Engineer: The target is large ribosomal subunit protein bL21 from Ureaplasma parvum serovar 3.

Target sequence: MFAIFQTGGKQYKVQQGEKIYVEKLDLEVGSKISFDQVIMVEGSVGTPFVKNAVVNATVIKQGKQKKINIIKFKSKKHHLKRQGHRQPYTQLVIDSISVK

Starting antibody Fv: VH: QLQLQESGPGLVKPSETLTLTCTVSGGSISTGFLRWVWIRQPPGKGLEWIGHIGYYISPSYNPSLKSRVTVSVDTSKNQFSLKLNSVAATDTALYYCARSGEKTTGRAFDIWGQGTLVTVSS VL: QSALTQPASVSGSPGQSITISCTGTSSDVGYSDYVSWYQQHPGKAPELMIYKASKRPSGVSDRFSGSKSGNTASLTISGLQAEDEADYYCSSRAPPLTRVFGGGTKLTVL

Analyst: All structures and binding changes here are computed by a model that predicts each variant's interface, and none is measured.

Engineer: The first round is L:Leu97Asn in CDR-L3, numbering sequentially along the light (L:) and heavy (H:) chains. What happens?

Analyst: It is predicted to improve binding. The leucine rests against target Lys32, whereas the asparagine makes a hydrogen bond to the backbone of target Gly30. A short amide probably suits this spot because it offers a polar partner to the target's main chain, which leucine's side chain cannot do. This variant becomes the parent, the design on which further mutations are made.

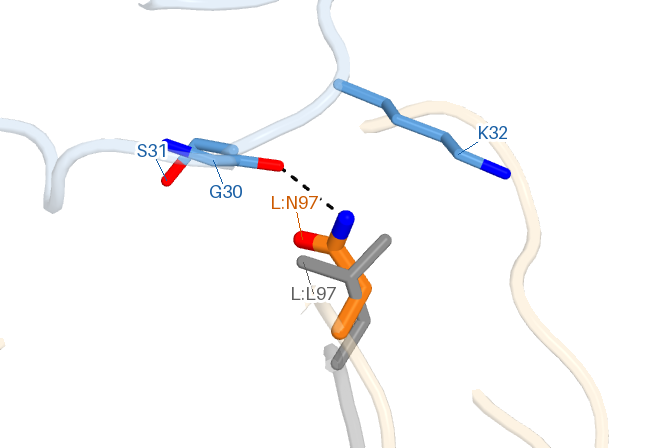
L:Leu97Asn near target Gly30, Ser31 and Lys32, with the old side chain gray, the new one orange and target residues blue. Throughout, dashed lines are the polar contacts of just the one model drawn; the discussion ignores those that don't recur across predictions.

Engineer: What does H:Tyr55Arg do in CDR-H2?

Analyst: Predicted affinity rises. In the parent, the tyrosine only grazes Asp36, which lies in a target loop. Arginine forms a salt bridge with that carboxylate, so its reach and positive charge seem to turn a marginal contact into a useful one. The mutation joins L:Leu97Asn in the parent.

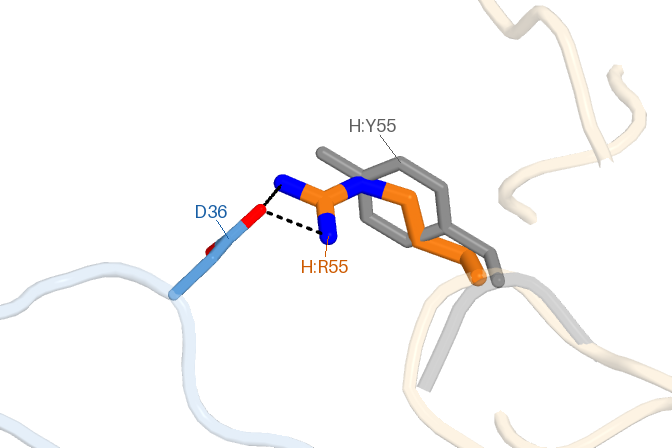
H:Tyr55Arg beside target Asp36.

Engineer: How about H:Gly106Asp in CDR-H3?

Analyst: That variant is predicted to bind far worse. Neither residue has a lasting contact with the target, and although H:Lys103 gains packing against target Leu27, the contacts don't explain the loss. The loop may need glycine's backbone freedom, or an added negative charge may be unwelcome near an acidic patch. The parent keeps its glycine.

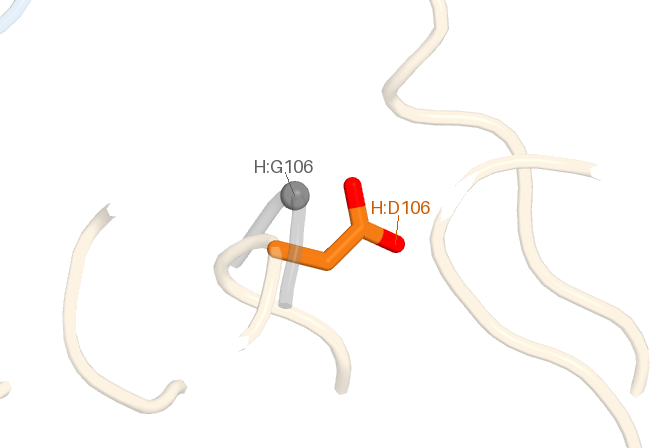
H:Gly106Asp, with no target residue near enough to be drawn.

Engineer: Back in CDR-H2, what comes of H:Tyr56Thr?

Analyst: Predicted affinity falls sharply, so the tyrosine stays. It pairs with target Ser34 through a hydrogen bond between the two backbones, while the threonine variant cannot be placed reliably on the target. Threonine has the same backbone atoms, which suggests that the tyrosine side chain helps hold the loop in position for that pairing.

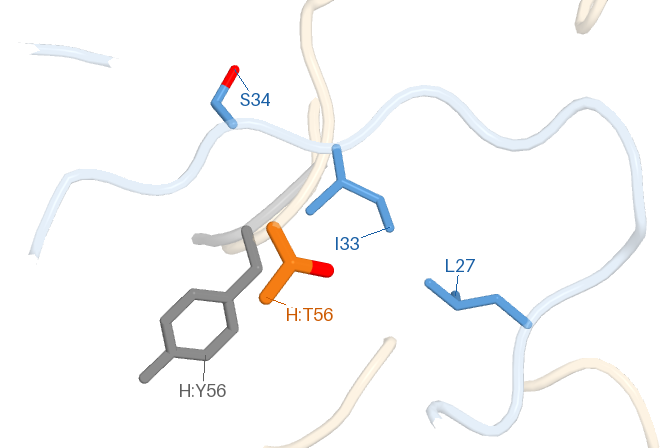
H:Tyr56Thr laid onto the parent's pose, with target Leu27, Ile33 and Ser34.

Engineer: And H:Lys103Arg in CDR-H3?

Analyst: Predicted binding is essentially unchanged. The lysine lies against target Asp26 and Glu28 and forms a salt bridge with Asp26. Arginine preserves all of that and also touches target Leu27. Either long, positive side chain appears to serve this acidic loop, with no evident benefit from the extra packing. The parent retains lysine.

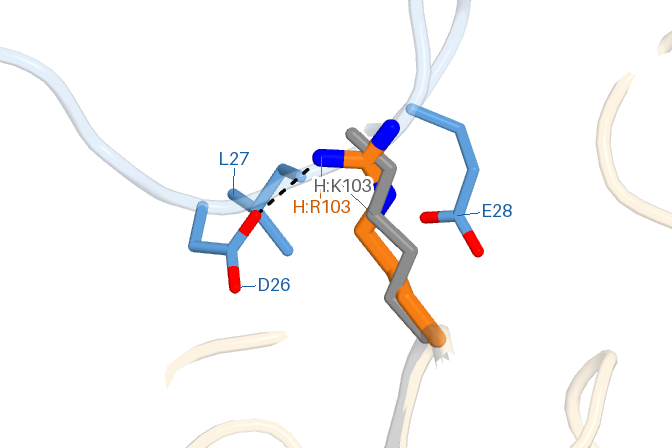
H:Lys103Arg alongside target Asp26, Leu27 and Glu28.

Engineer: What is the result for L:Ser32Phe in CDR-L1?

Analyst: It is predicted to impair binding severely and is not kept. Neither the serine nor the phenylalanine engages the target consistently, so the contacts offer no explanation. One possibility is that the large ring disturbs nearby binder residues such as L:Tyr34, which hydrogen-bonds to target Glu28.

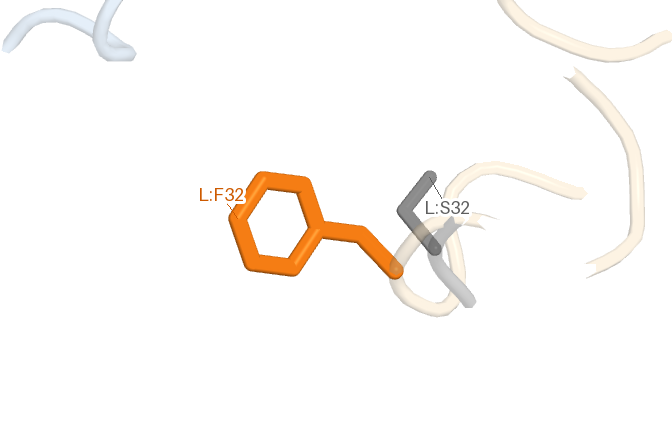
L:Ser32Phe, with no target residue close enough to appear.

Engineer: This round returns to CDR-L3 with L:Asn97Tyr. How does it fare?

Analyst: It is predicted to bind much worse. The parent's asparagine bonds to the backbone of target Gly30 and also leans on target Lys32, but with tyrosine the arrangement of the complex becomes uncertain. Since asparagine outranks both leucine and tyrosine, the site seems to favor a side chain that is both compact and polar. Asparagine stays.

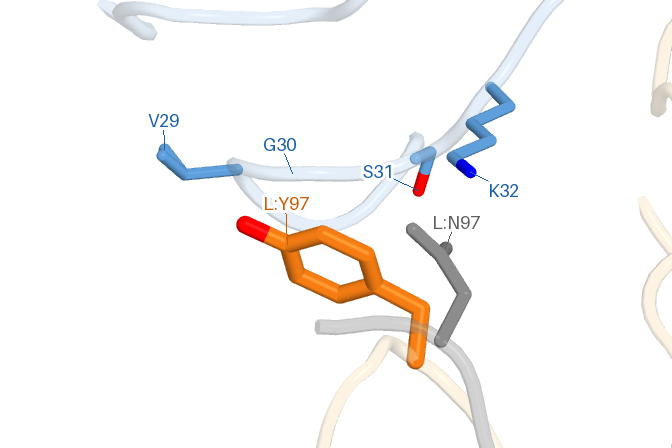
L:Asn97Tyr with target Val29, Gly30, Ser31 and Lys32.

Engineer: What about H:Phe33His in CDR-H1?

Analyst: Predicted affinity falls steeply, and the parent is unchanged. The phenylalanine lies across target Leu25, Asp26 and Leu27, whereas the histidine variant has no dependable placement from which to read contacts. Histidine is also aromatic, but its smaller, more polar ring is probably a poor match for the two leucines.

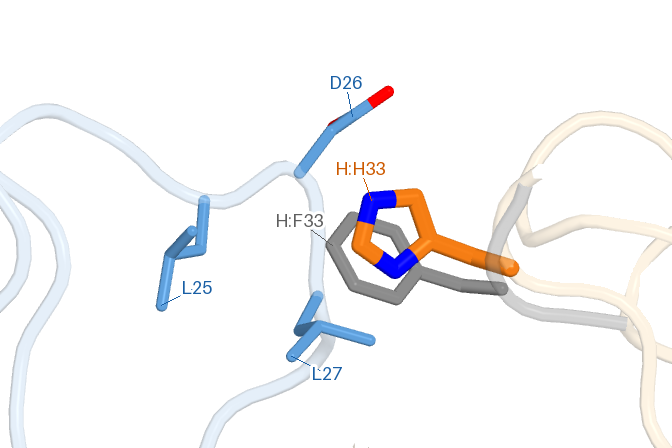
H:Phe33His overlaid on the parent's pose, next to target Leu25, Asp26 and Leu27.

Engineer: And H:Phe33Val at the same position?

Analyst: This too is predicted to bind far worse. Of the three target residues that phenylalanine touches, valine reaches only Leu27. H:Ile57 also comes to rest against that leucine, apparently without making up the difference. Being hydrophobic seems insufficient here without the breadth to cover the patch, so phenylalanine remains.

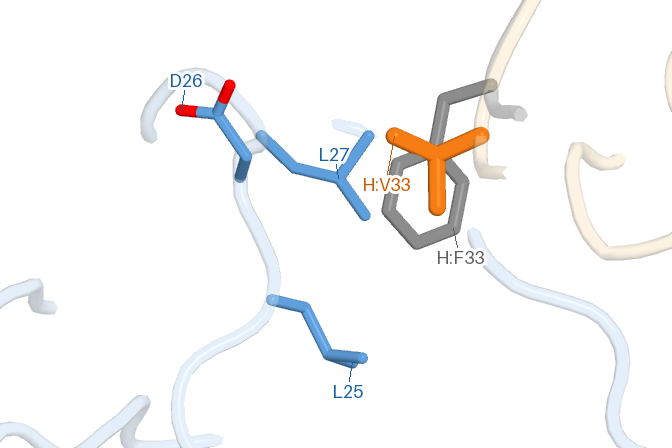
H:Phe33Val with target Leu25, Asp26 and Leu27.

Engineer: What does H:Ser58Arg do in CDR-H2?

Analyst: It is predicted to improve binding. The serine pairs backbone to backbone with target Lys32 and packs against it. It also hydrogen-bonds to the main chain of target Ile33 and Ser34, and to the Ser34 side chain.

Arginine keeps the Lys32 contacts and the bond to Ile33, gives up the bonds to Ser34, and extends farther across the target's strands. There it packs against Ile33, Ser34 and Asn56, hydrogen-bonds to Thr58 and the backbone of Ala57, and forms a salt bridge with Asp95. The gain plausibly comes from using the whole side chain, with the hydrocarbon stem lying on the surface and the charged tip finding polar partners. The mutation is carried into the parent.

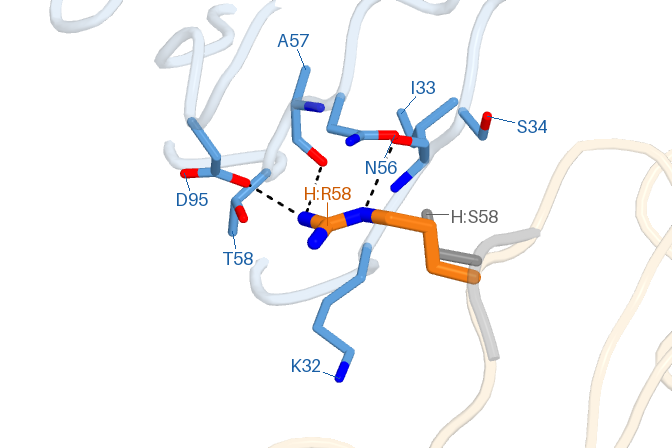
H:Ser58Arg among target Lys32, Ile33, Ser34, Asn56, Ala57, Thr58 and Asp95.

Engineer: How does H:Arg55His compare with that parent?

Analyst: It is predicted to bind worse. The salt bridge to target Asp36 gives way to a glancing contact, and H:Arg58 loses its packing against target Ser34. Histidine is shorter and mostly neutral, and like the earlier tyrosine it scarcely engages the aspartate. Both results point to a need for reach and positive charge, and arginine is retained.

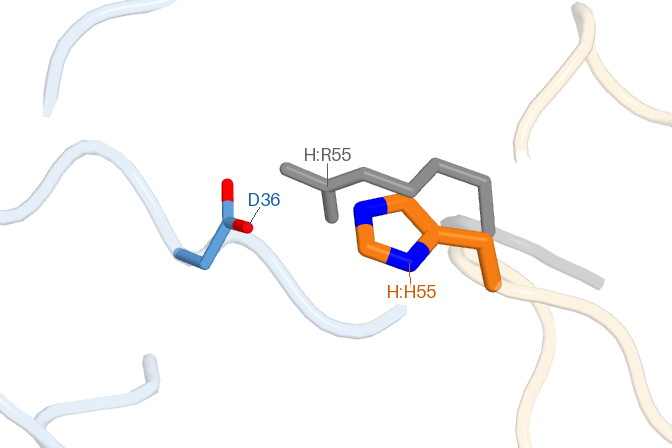
H:Arg55His beside target Asp36.

Engineer: What happens with H:Tyr56Leu?

Analyst: Predicted affinity falls, and the mutation is left out. Leucine maintains the backbone hydrogen bond with target Ser34, but H:Arg58 loses its bond to target Thr58. The penalty is milder than threonine's was against an earlier parent. Side-chain bulk may help support this loop, with leucine replacing more of the tyrosine than the small, branched threonine can.

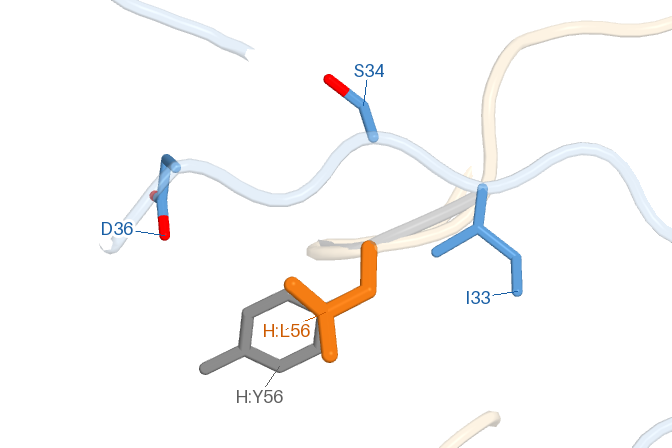
H:Tyr56Leu near target Ile33, Ser34 and Asp36.

Engineer: And the round with H:Arg58Ile?

Analyst: That mutation is predicted to impair binding greatly. Isoleucine holds the backbone pairing with target Lys32 and packs against Lys32 and Ile33, but loses the links to target Asn56, Ala57, Thr58 and Asp95, among others.

The effect also spreads. H:Arg55 loses its salt bridge to target Asp36, H:Pro59 its backbone hydrogen bond to target Lys32, and L:Arg93 its bond to the main chain of target Val29, while H:Tyr56 gains packing against target Ile33. A branched, nonpolar residue cannot replace arginine's polar tip, and it may also shift how the binder sits. Arginine stays.

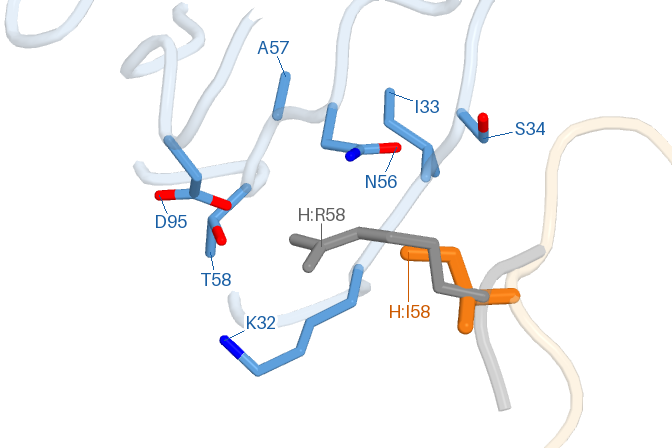
H:Arg58Ile with target Lys32 to Ser34, Asn56 to Thr58, and Asp95.

Engineer: In CDR-H1, what does H:Phe33Asn give?

Analyst: A large fall in predicted affinity. In this parent the phenylalanine sits against target Leu25 and Leu27, and with asparagine no trustworthy binding geometry emerges. Taken with histidine and valine, this suggests that the position needs both size and a nonpolar surface. The parent keeps phenylalanine.

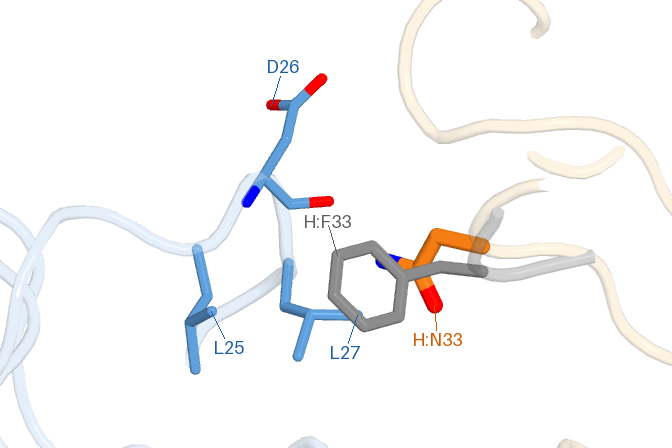
H:Phe33Asn placed on the parent's pose, with target Leu25, Asp26 and Leu27.

Engineer: How does H:Arg58His fare?

Analyst: It is predicted to bind worse and is set aside. Histidine preserves the backbone pairing and packing with target Lys32, and it hydrogen-bonds to target Ser34 and Asn56. However, the salt bridge to target Asp95 and the bonds to target Ala57 and Thr58 disappear, as does the bond from H:Pro59 to target Lys32. Its polar contacts may explain why it costs less than isoleucine, though it lacks arginine's length and dependable charge.

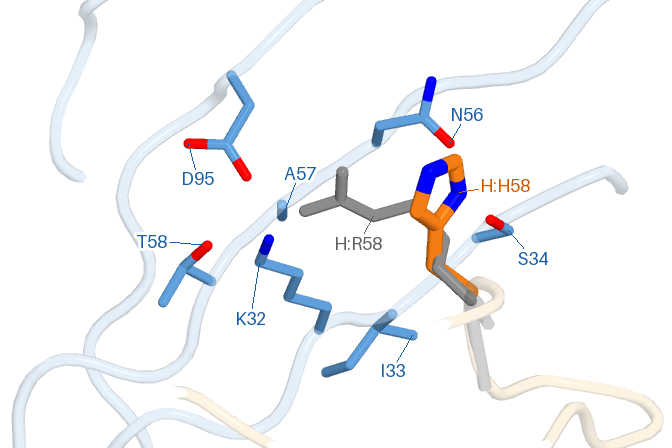
H:Arg58His among target Lys32 to Ser34, Asn56 to Thr58, and Asp95.

Engineer: What about H:Arg35His in CDR-H1?

Analyst: Predicted affinity stays about level. The arginine forms a salt bridge with target Glu28, while histidine makes no persistent target contact. That bridge may be dispensable because H:Arg107, L:Tyr34 and L:Arg93 also engage the same glutamate in the parent. With no clear gain, the mutation is not carried forward.

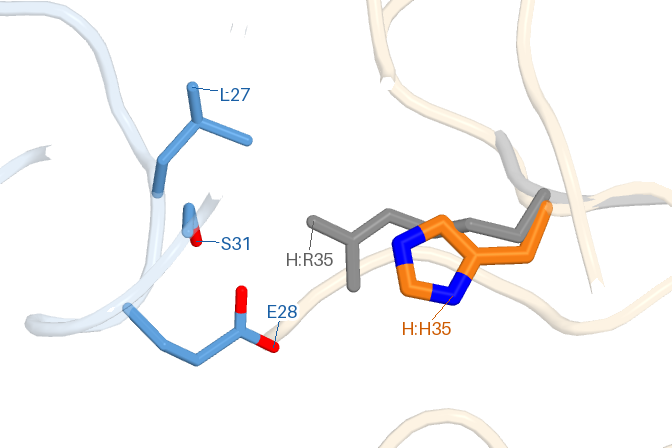
H:Arg35His near target Leu27, Glu28 and Ser31.

Engineer: Which design ranks highest overall?

Analyst: The one combining L:Leu97Asn, H:Tyr55Arg and H:Ser58Arg. It is predicted to bind far better than the starting design, and its interface is modelled with confidence.

Final sequence: VH: QLQLQESGPGLVKPSETLTLTCTVSGGSISTGFLRWVWIRQPPGKGLEWIGHIGRYIRPSYNPSLKSRVTVSVDTSKNQFSLKLNSVAATDTALYYCARSGEKTTGRAFDIWGQGTLVTVSS VL: QSALTQPASVSGSPGQSITISCTGTSSDVGYSDYVSWYQQHPGKAPELMIYKASKRPSGVSDRFSGSKSGNTASLTISGLQAEDEADYYCSSRAPPNTRVFGGGTKLTVL

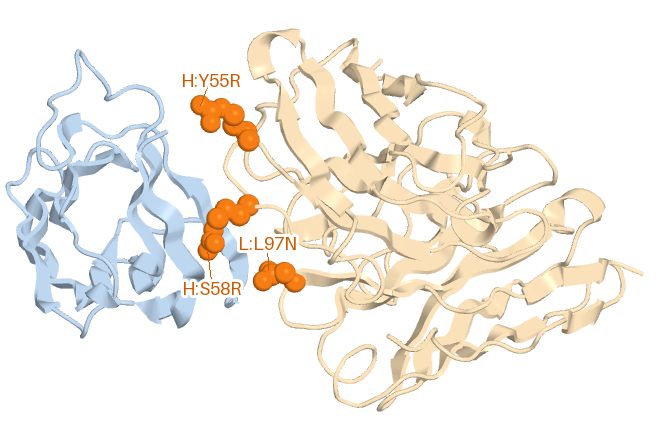
The whole final complex, with the target pale blue, the binder pale orange and the side chains that differ from the start as orange spheres.

Engineer: What does this target want from a binder?

Analyst: The predictions favor long, positive side chains facing its acidic residues: H:Arg58 for target Asp95, H:Arg55 for target Asp36, and either lysine or arginine at H:103 for target Asp26. Target Glu28 is held by H:Arg107, L:Tyr34 and L:Arg93, none of which is varied here, while its further bridge to H:Arg35 appears optional.

They also favor a CDR-H2 backbone paired with the target strand at Lys32 and Ser34, with tyrosine preferred at H:56. A broad, nonpolar ring at H:33 covers target Leu25 and Leu27, and a compact amide at L:97 meets the backbone of target Gly30.

The changes to avoid, by these predictions, are smaller or more polar residues at H:33, smaller ones at H:56, uncharged ones at H:55 and H:58, and a bulky ring at L:97. Aspartate at H:106 and phenylalanine at L:32 are strongly disfavored too, so even positions with no lasting target contact may need to keep their small side chains.